Engineer: The target is a DUF2845 domain-containing protein from Rhodanobacteraceae: MMWPRTLLSLILLVAAGNAAALRCDNRVLNPGDSDARTRALCGAPYWIDGYVDTEITGAGHALEMQRDVPIDIWYYNFGPRRLLVQLVFRAGVLVHENTLGYGVETIGDDCNPQMPYTGMSVGELVAHCGEPAARRVNNGYVGRRPAAGVEQWRALREEEWTYDFGAGHLPRRLRLRDGRIHAVDTLTR

The starting minibinder is: MTEEERKNAPEAIKIAIKKLREPGDDSIDFIIFKYEDPETGKLYQAKVDVIKEGDGKEYILFLTPLN

Structure prediction before any mutation:
């Protein structure tokens, strides 16, 4: 009695998902586009974040050189039926486009004490809750030494934001890292 | 290692480890942050080197006064 043998051919269909390209005025943004072109097409973002990455060569020697690379992060809201968009610029050149959750009708008008949660993007936080009542930026760096005399410093992006939700609610202190809520603390008045 | 570095190393290294425990690059060789001596209020730039040694990690603190 011979068992029938069937070869199951697995066809791995890799769907190259087209990330939805940002459309402003019927124009599509692409990596390599300038920040100036982006602002001309899309207008002002509702929120901007920024930091600097640093590379040092010849560290500790007479010919030590430092190169600073500005990183700018722009957030766009196109209303509640479109996704929020995050754009990342490196030295004024678009390098990443990401989508976040759905946008809002009006920045800051959709907030409650339960809105902030660990892992939430600052773009979503500002879209729903607006600017914090208080903001503190904690400077710092993490670094690598990939070769002798070479150091690569990455900004340790840490901030503390305080939101006041008005009467009947305790304030919240949010610890942000790398543009995301890392921890949520409820303050006593 | 200065006397201030020796005095402050336990607390500063504890802070450094907490900052490094989040998901991140295991190839980090040092961290730099603002450190305040809790007894004196004096501010420093703290640099903590991370040195892989055998089965674990060694942490070395350097302080540079900011004021």
């Amino acid at each position: 009695m011979m068992w029938p043998r069937t070869l199951l051919s697995l066809i791995l269909l890799v769907a190259a998902g087209n990330a939805a390209a940002l459309r402003c005025d019927n124009r599509v943004l692409n990596p390599g586009d300038s920040d100036a072109r982006t602002r001309a097409l899309c207008g002002a973002p509702y929120w901007i974040d920024g930091y600097v990455d640093t590379e040092i060569t010849g560290a500790g020697h007479a010919l030590e050189m430092q190169r600073d690379v500005p990183i700018d992060i722009w957030y766009y809201n196109f209303g509640p039926r479109r996704l929020l968009v995050q754009l990342v610029f490196r030295a004024g050149v678009l390098v990443h486009e990401n989508t976040l959750g759905y946008g809002v009708e009006t920045i800051g008008d959709d907030c409650n004490p339960q809105m902030p949660y660990t892992g939430m993007s600052v773009g979503e936080l500002v879209a729903h809750c607006g600017e914090p009542a208080a903001r503190r930026v904690n400077n710092g760096y993490v670094g690598r030494r990939p070769a002798a005399g070479v150091e690569q410093w990455r900004a340790l992006r840490e901030e503390e934001w305080t939101y006041d939700f008005g009467a009947g609610h305790l304030p919240r202190r949010l610890r942000l890292r790398d543009g995301r809520i890392h921890a949520v603390d409820t303050l006593t008045r | 290692m200065t006397e201030e570095e020796r005095k402050n190393a336990p607390e500063a290294i504890k802070i450094a480890i907490k900052k490094l425990r989040e998901p991140g690059d295991d190839s980090i060789d040092f961290i730099i942050f603002k450190y305040e001596d809790p007894e004196t209020g004096k501010l420093y730039q703290a640099k903590v080197d991370v040195i892989k040694e055998g089965d674990g990690k060694e942490y070395i603190l350097f302080l540079t006064p900011l004021n």

Analyst: All structures and outcomes here are computed rather than measured, with each mutation's effect inferred from how a structure prediction scores the interface.

Engineer: What do E22S and F30Y do to the binder?

Analyst: The variant scores far below the starting design, our reference. E22, in the binder's first helix, normally hydrogen-bonds to target H182. F30, in its first strand, pairs backbones with target G143 and rests against R144, R145, E151 and W153. Neither replacement holds a steady contact and the pose shifts, though the blame cannot be divided.

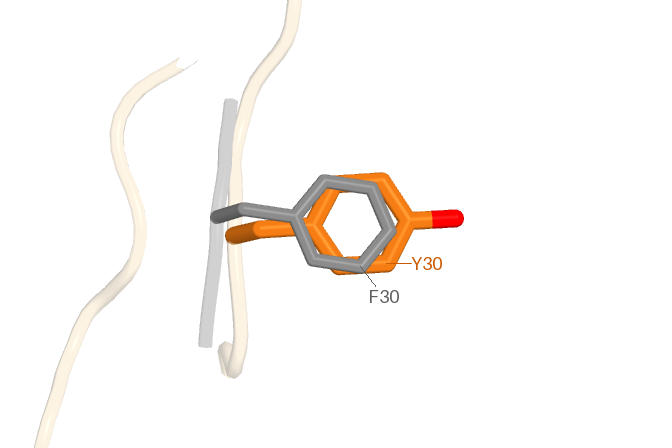
F30Y with the old binder laid onto the new pose, old side chain gray and new orange; no target residue, otherwise blue, is close enough to draw. The close-ups each come from a single predicted structure, whose polar contacts are dashed; the description keeps to bonds found in a majority of the models.

Engineer: How about E22M with I31M?

Analyst: The calculation strongly disfavors the pair. Methionine cannot reproduce E22's polar interaction, and it is more flexible than the branched I31, which sits against target V142. No reliable pose emerges, and either mutation could be responsible.

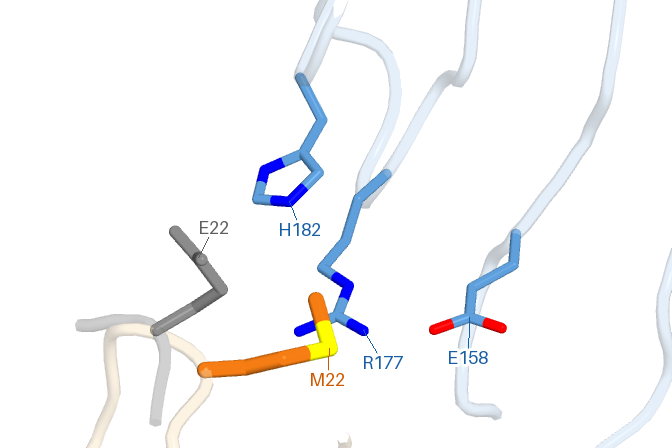
E22M overlaid on the reference pose, with target E158, R177 and H182.

Engineer: And E22F alone?

Analyst: It is far inferior by the score, with no dependable placement of the binder. This isolates position 22: an aromatic ring apparently cannot replace the carboxylate that hydrogen-bonds to target H182.

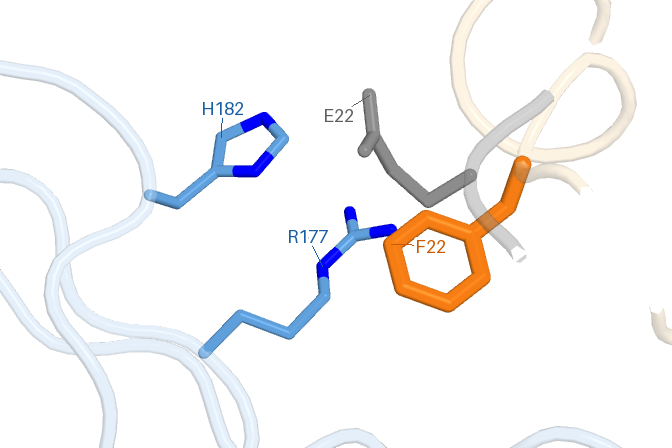
E22F overlaid on the reference pose, with target R177 and H182.

Engineer: What happens with D25Y and D29Q?

Analyst: They score far below the reference. Binder D25, in a loop, has no steady contact, whereas D29, in the first strand, hydrogen-bonds to the backbones of target G143 and R145 and lies against R144. The pose becomes uncertain. Removing two negative charges near an arginine-rich surface may be the cause.

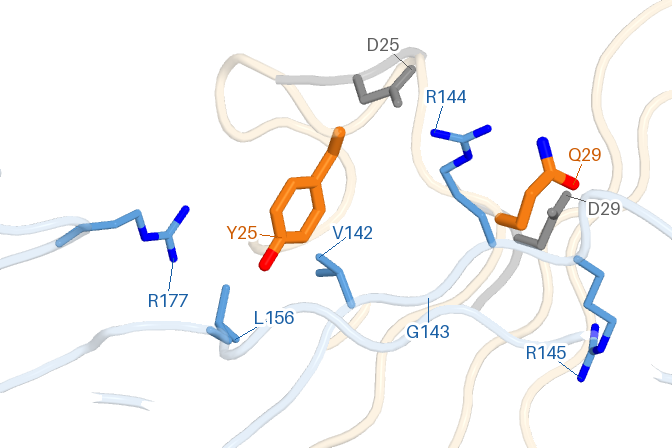
D25Y and D29Q overlaid on the reference pose, with target V142, G143, R144, R145, L156 and R177.

Engineer: What about reversing a charge with K19E?

Analyst: The score is about level, so the reference stays. In the binder's first helix, K19 forms a salt bridge with target E158 and a backbone hydrogen bond to R177. Glutamate bridges to R177 instead but sits near the like-charged E158. With both charges nearby, the exchange plausibly cancels out.

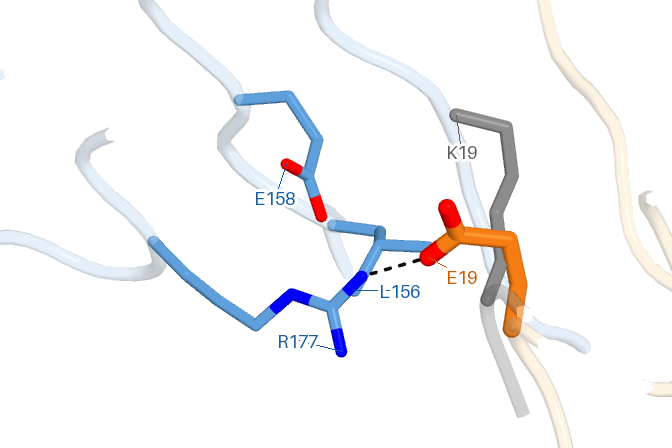
K19E with target L156, E158 and R177.

Engineer: How do E22K, S27T and D29G fare together?

Analyst: They are heavily disfavored, and the binder cannot be placed with confidence. Its loop residue S27 only grazes target R144, so the likelier culprits are the charge reversal beside target H182 and the glycine, which may loosen the pairing strand.

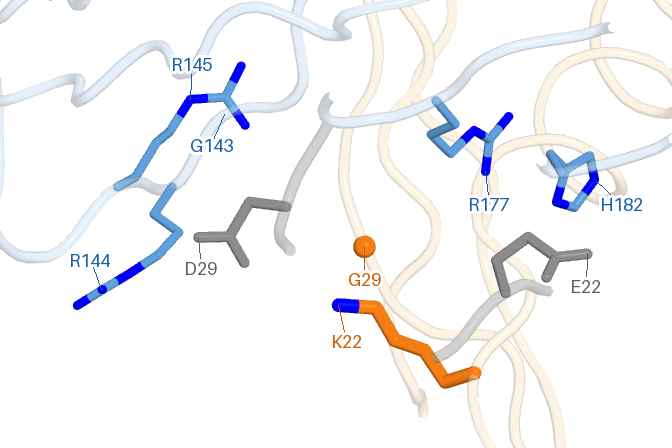
E22K and D29G overlaid on the reference pose, with target G143, R144, R145, R177 and H182.

Engineer: And E22R by itself?

Analyst: That scores far below the reference, without a trustworthy pose. Arginine can donate hydrogen bonds, but the site by target H182 and the positive R177 seems to need an acid.

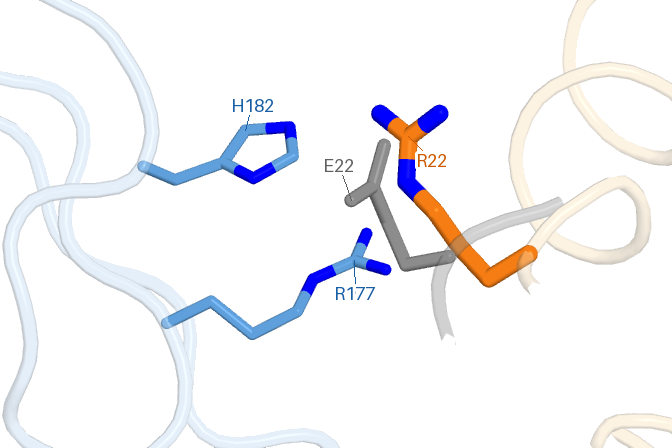
E22R overlaid on the reference pose, with target R177 and H182.

Engineer: What comes of E11R with D29E?

Analyst: This variant is superior by the score and becomes the reference. Binder position 11, in the first helix, has no steady contact either way. E29 keeps the negative charge and the hydrogen bonds to target G143 and R145, though it no longer packs against R145. Binder D25 gains a salt bridge with target R154, which may help, but neither mutation can be credited alone.

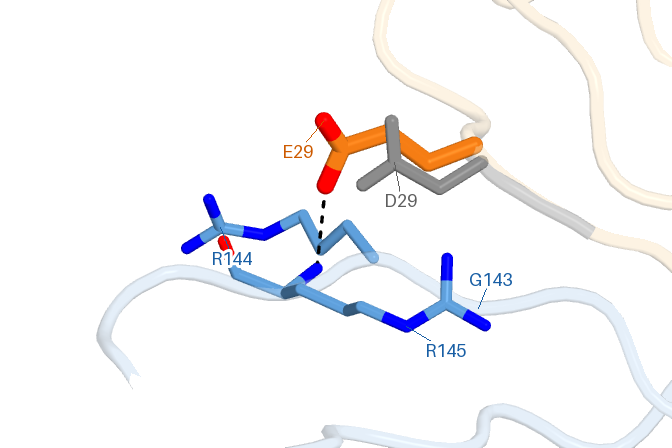
D29E with target G143, R144 and R145.

Engineer: What does I60R do?

Analyst: The calculation favors it, so it is carried forward. Neither residue at this position in the binder's third strand steadily touches the target. Elsewhere, binder E29 settles against target R145 while E22 stops packing against H182. These contacts do not clearly explain the gain.

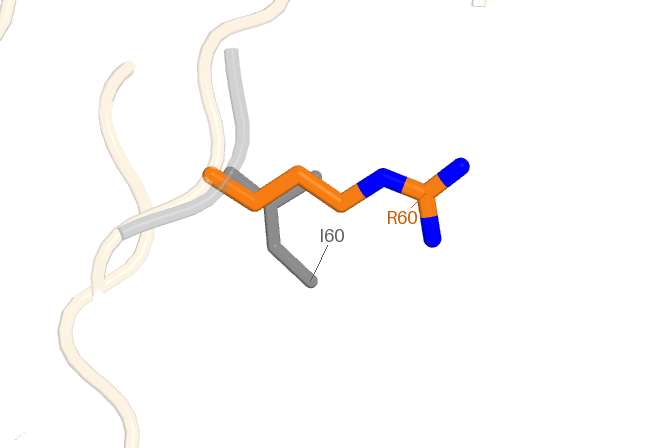
I60R, with no target residue close enough to draw.

Engineer: How does I28D compare?

Analyst: It is far inferior by the score. I28, in the binder loop leading into the first strand, makes a hydrophobic contact with target V142, and with aspartate the prediction finds no convincing pose. A short, charged side chain probably suits valine poorly, even with arginines nearby.

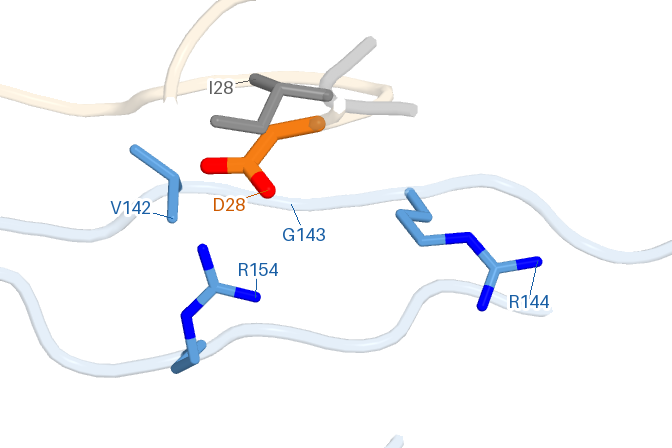
I28D overlaid on the reference pose, with target V142, G143, R144 and R154.

Engineer: What about K19W, F30W and K47I?

Analyst: Together they score far below the reference. Binder W19 lies against target L156, E158 and R177 but gives up the salt bridge. W30 keeps most of phenylalanine's contacts, except R145. In the second strand, I47 drops the bridge that K47 now makes with target E151. Binder D25 and D49 also lose their bridges to target R154 and R145. Although binder E29 gains one with R145, the added hydrophobic contact seems not to repay the lost charge pairs.

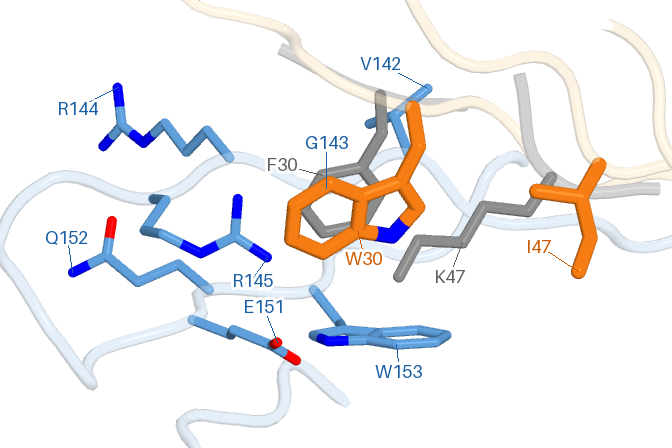
F30W and K47I with target V142, G143, R144, R145, E151, Q152 and W153.

Engineer: Does K52R matter?

Analyst: The score hardly moves, and the reference stands. Both side chains are positive, and neither makes steady contact with the target from this spot in the binder's second strand.

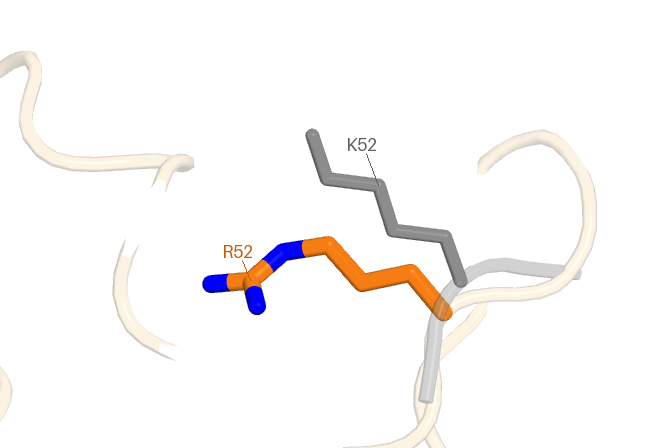
K52R, with no target residue close enough to draw.

Engineer: And K47R?

Analyst: The calculation has no real preference, so it is not adopted. Like lysine, arginine bridges to target E151 while sitting near the positive R145. Binder E22 regains its packing against target H182, without evident benefit.

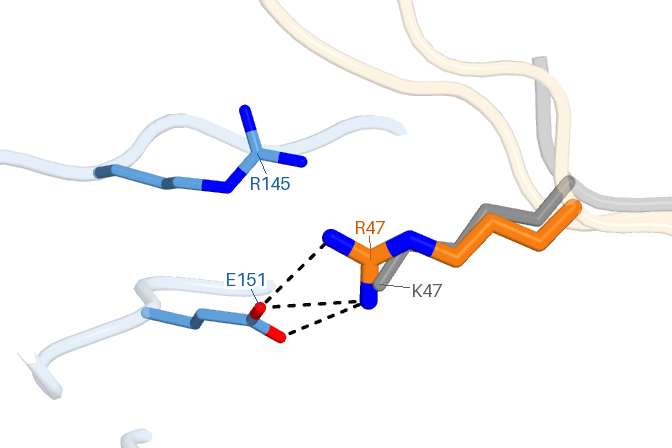
K47R with target R145 and E151.

Engineer: What happens when E22R is paired with S27I?

Analyst: The pair is strongly disfavored. In this reference, binder E22 only brushes target R177 and H182, and S27 brushes G143 and R144. Neither replacement holds a contact, the pose shifts, and the bridge from binder D25 to target R154 disappears. Given E22R's earlier result, the acid may matter even when its contacts are light.

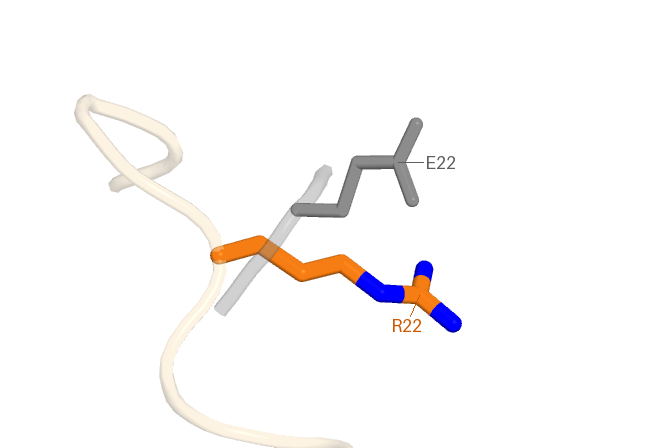
E22R with the old binder laid onto the new pose, and no target residue close enough to draw.

Engineer: How about E29Y and D49Q?

Analyst: That variant is far inferior by the score, with no credible pose. Binder E29 lies against target R144 and R145, and D49, in the second strand, forms a salt bridge with R145. Neutralizing both probably leaves those arginines without complementary charge.

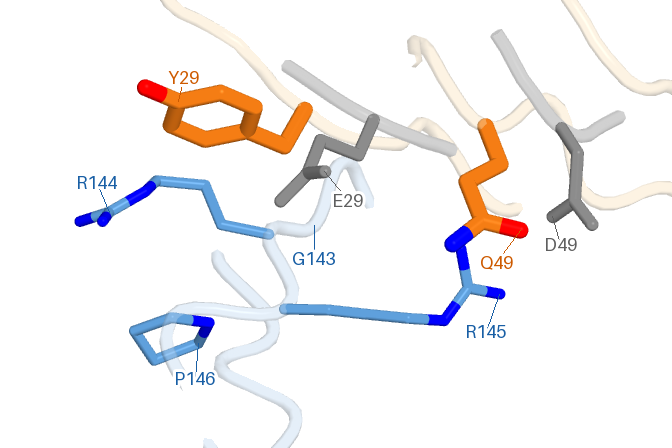
E29Y and D49Q overlaid on the reference pose, with target G143, R144, R145 and P146.

Engineer: What do P23L, K34P and K47R give?

Analyst: They score above the reference and are kept. In the binder's first helix, P23 just grazes target R177, whereas leucine makes a hydrophobic contact with L156. In the first strand, P34 nestles against target N138, which lysine hardly reaches. R47 retains the bridge to target E151, while binder K19 loses its hydrogen bond to R177. Since K47R alone is neutral, the new packing is the likelier source of the gain.

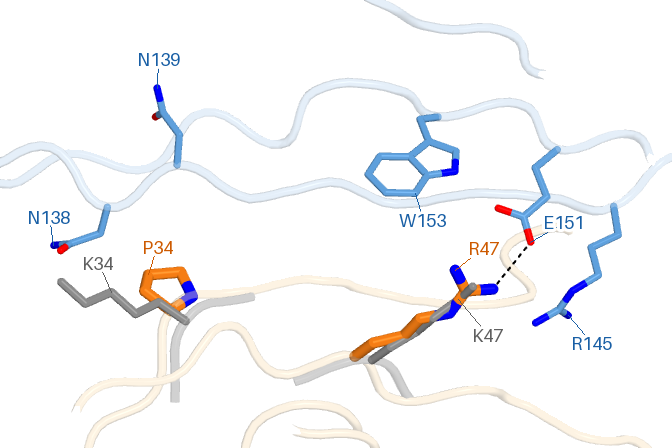
K34P and K47R with target N138, N139, R145, E151 and W153.

Engineer: Which design is best overall?

Analyst: This last variant, carrying E11R, P23L, D29E, K34P, K47R and I60R, scores far above the start and has a confidently predicted interface: MTEEERKNAPRAIKIAIKKLRELGDDSIEFIIFPYEDPETGKLYQARVDVIKEGDGKEYRLFLTPLN

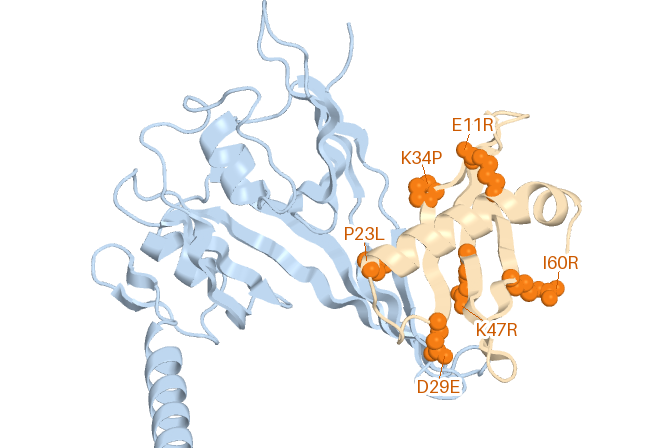
The final complex, target pale blue and binder pale orange, with side chains that differ from the start as orange spheres.

Engineer: So what does this target want from a binder?

Analyst: The predictions favor a strand that pairs its backbone with target Y141 and G143 through binder positions 29, 30 and 32. Hydrophobic side chains accompany it: binder I28 and I31 on target V142, F30 and I32 on W153, and, from the helix, L23 on L156.

They also favor acids facing the target's arginines: binder E22 by R177 and H182, D25 by R154, E29 by R144 and R145, and D49 by R145. Binder position 47 accepts lysine or arginine opposite target E151, and position 19 tolerates either charge.

The clearest things to avoid are replacing E22, since every variant that does so scores far lower, and putting an acid at 28. Removing the charge at 29 or enlarging F30 also looks risky, though those mutations appear only in combinations.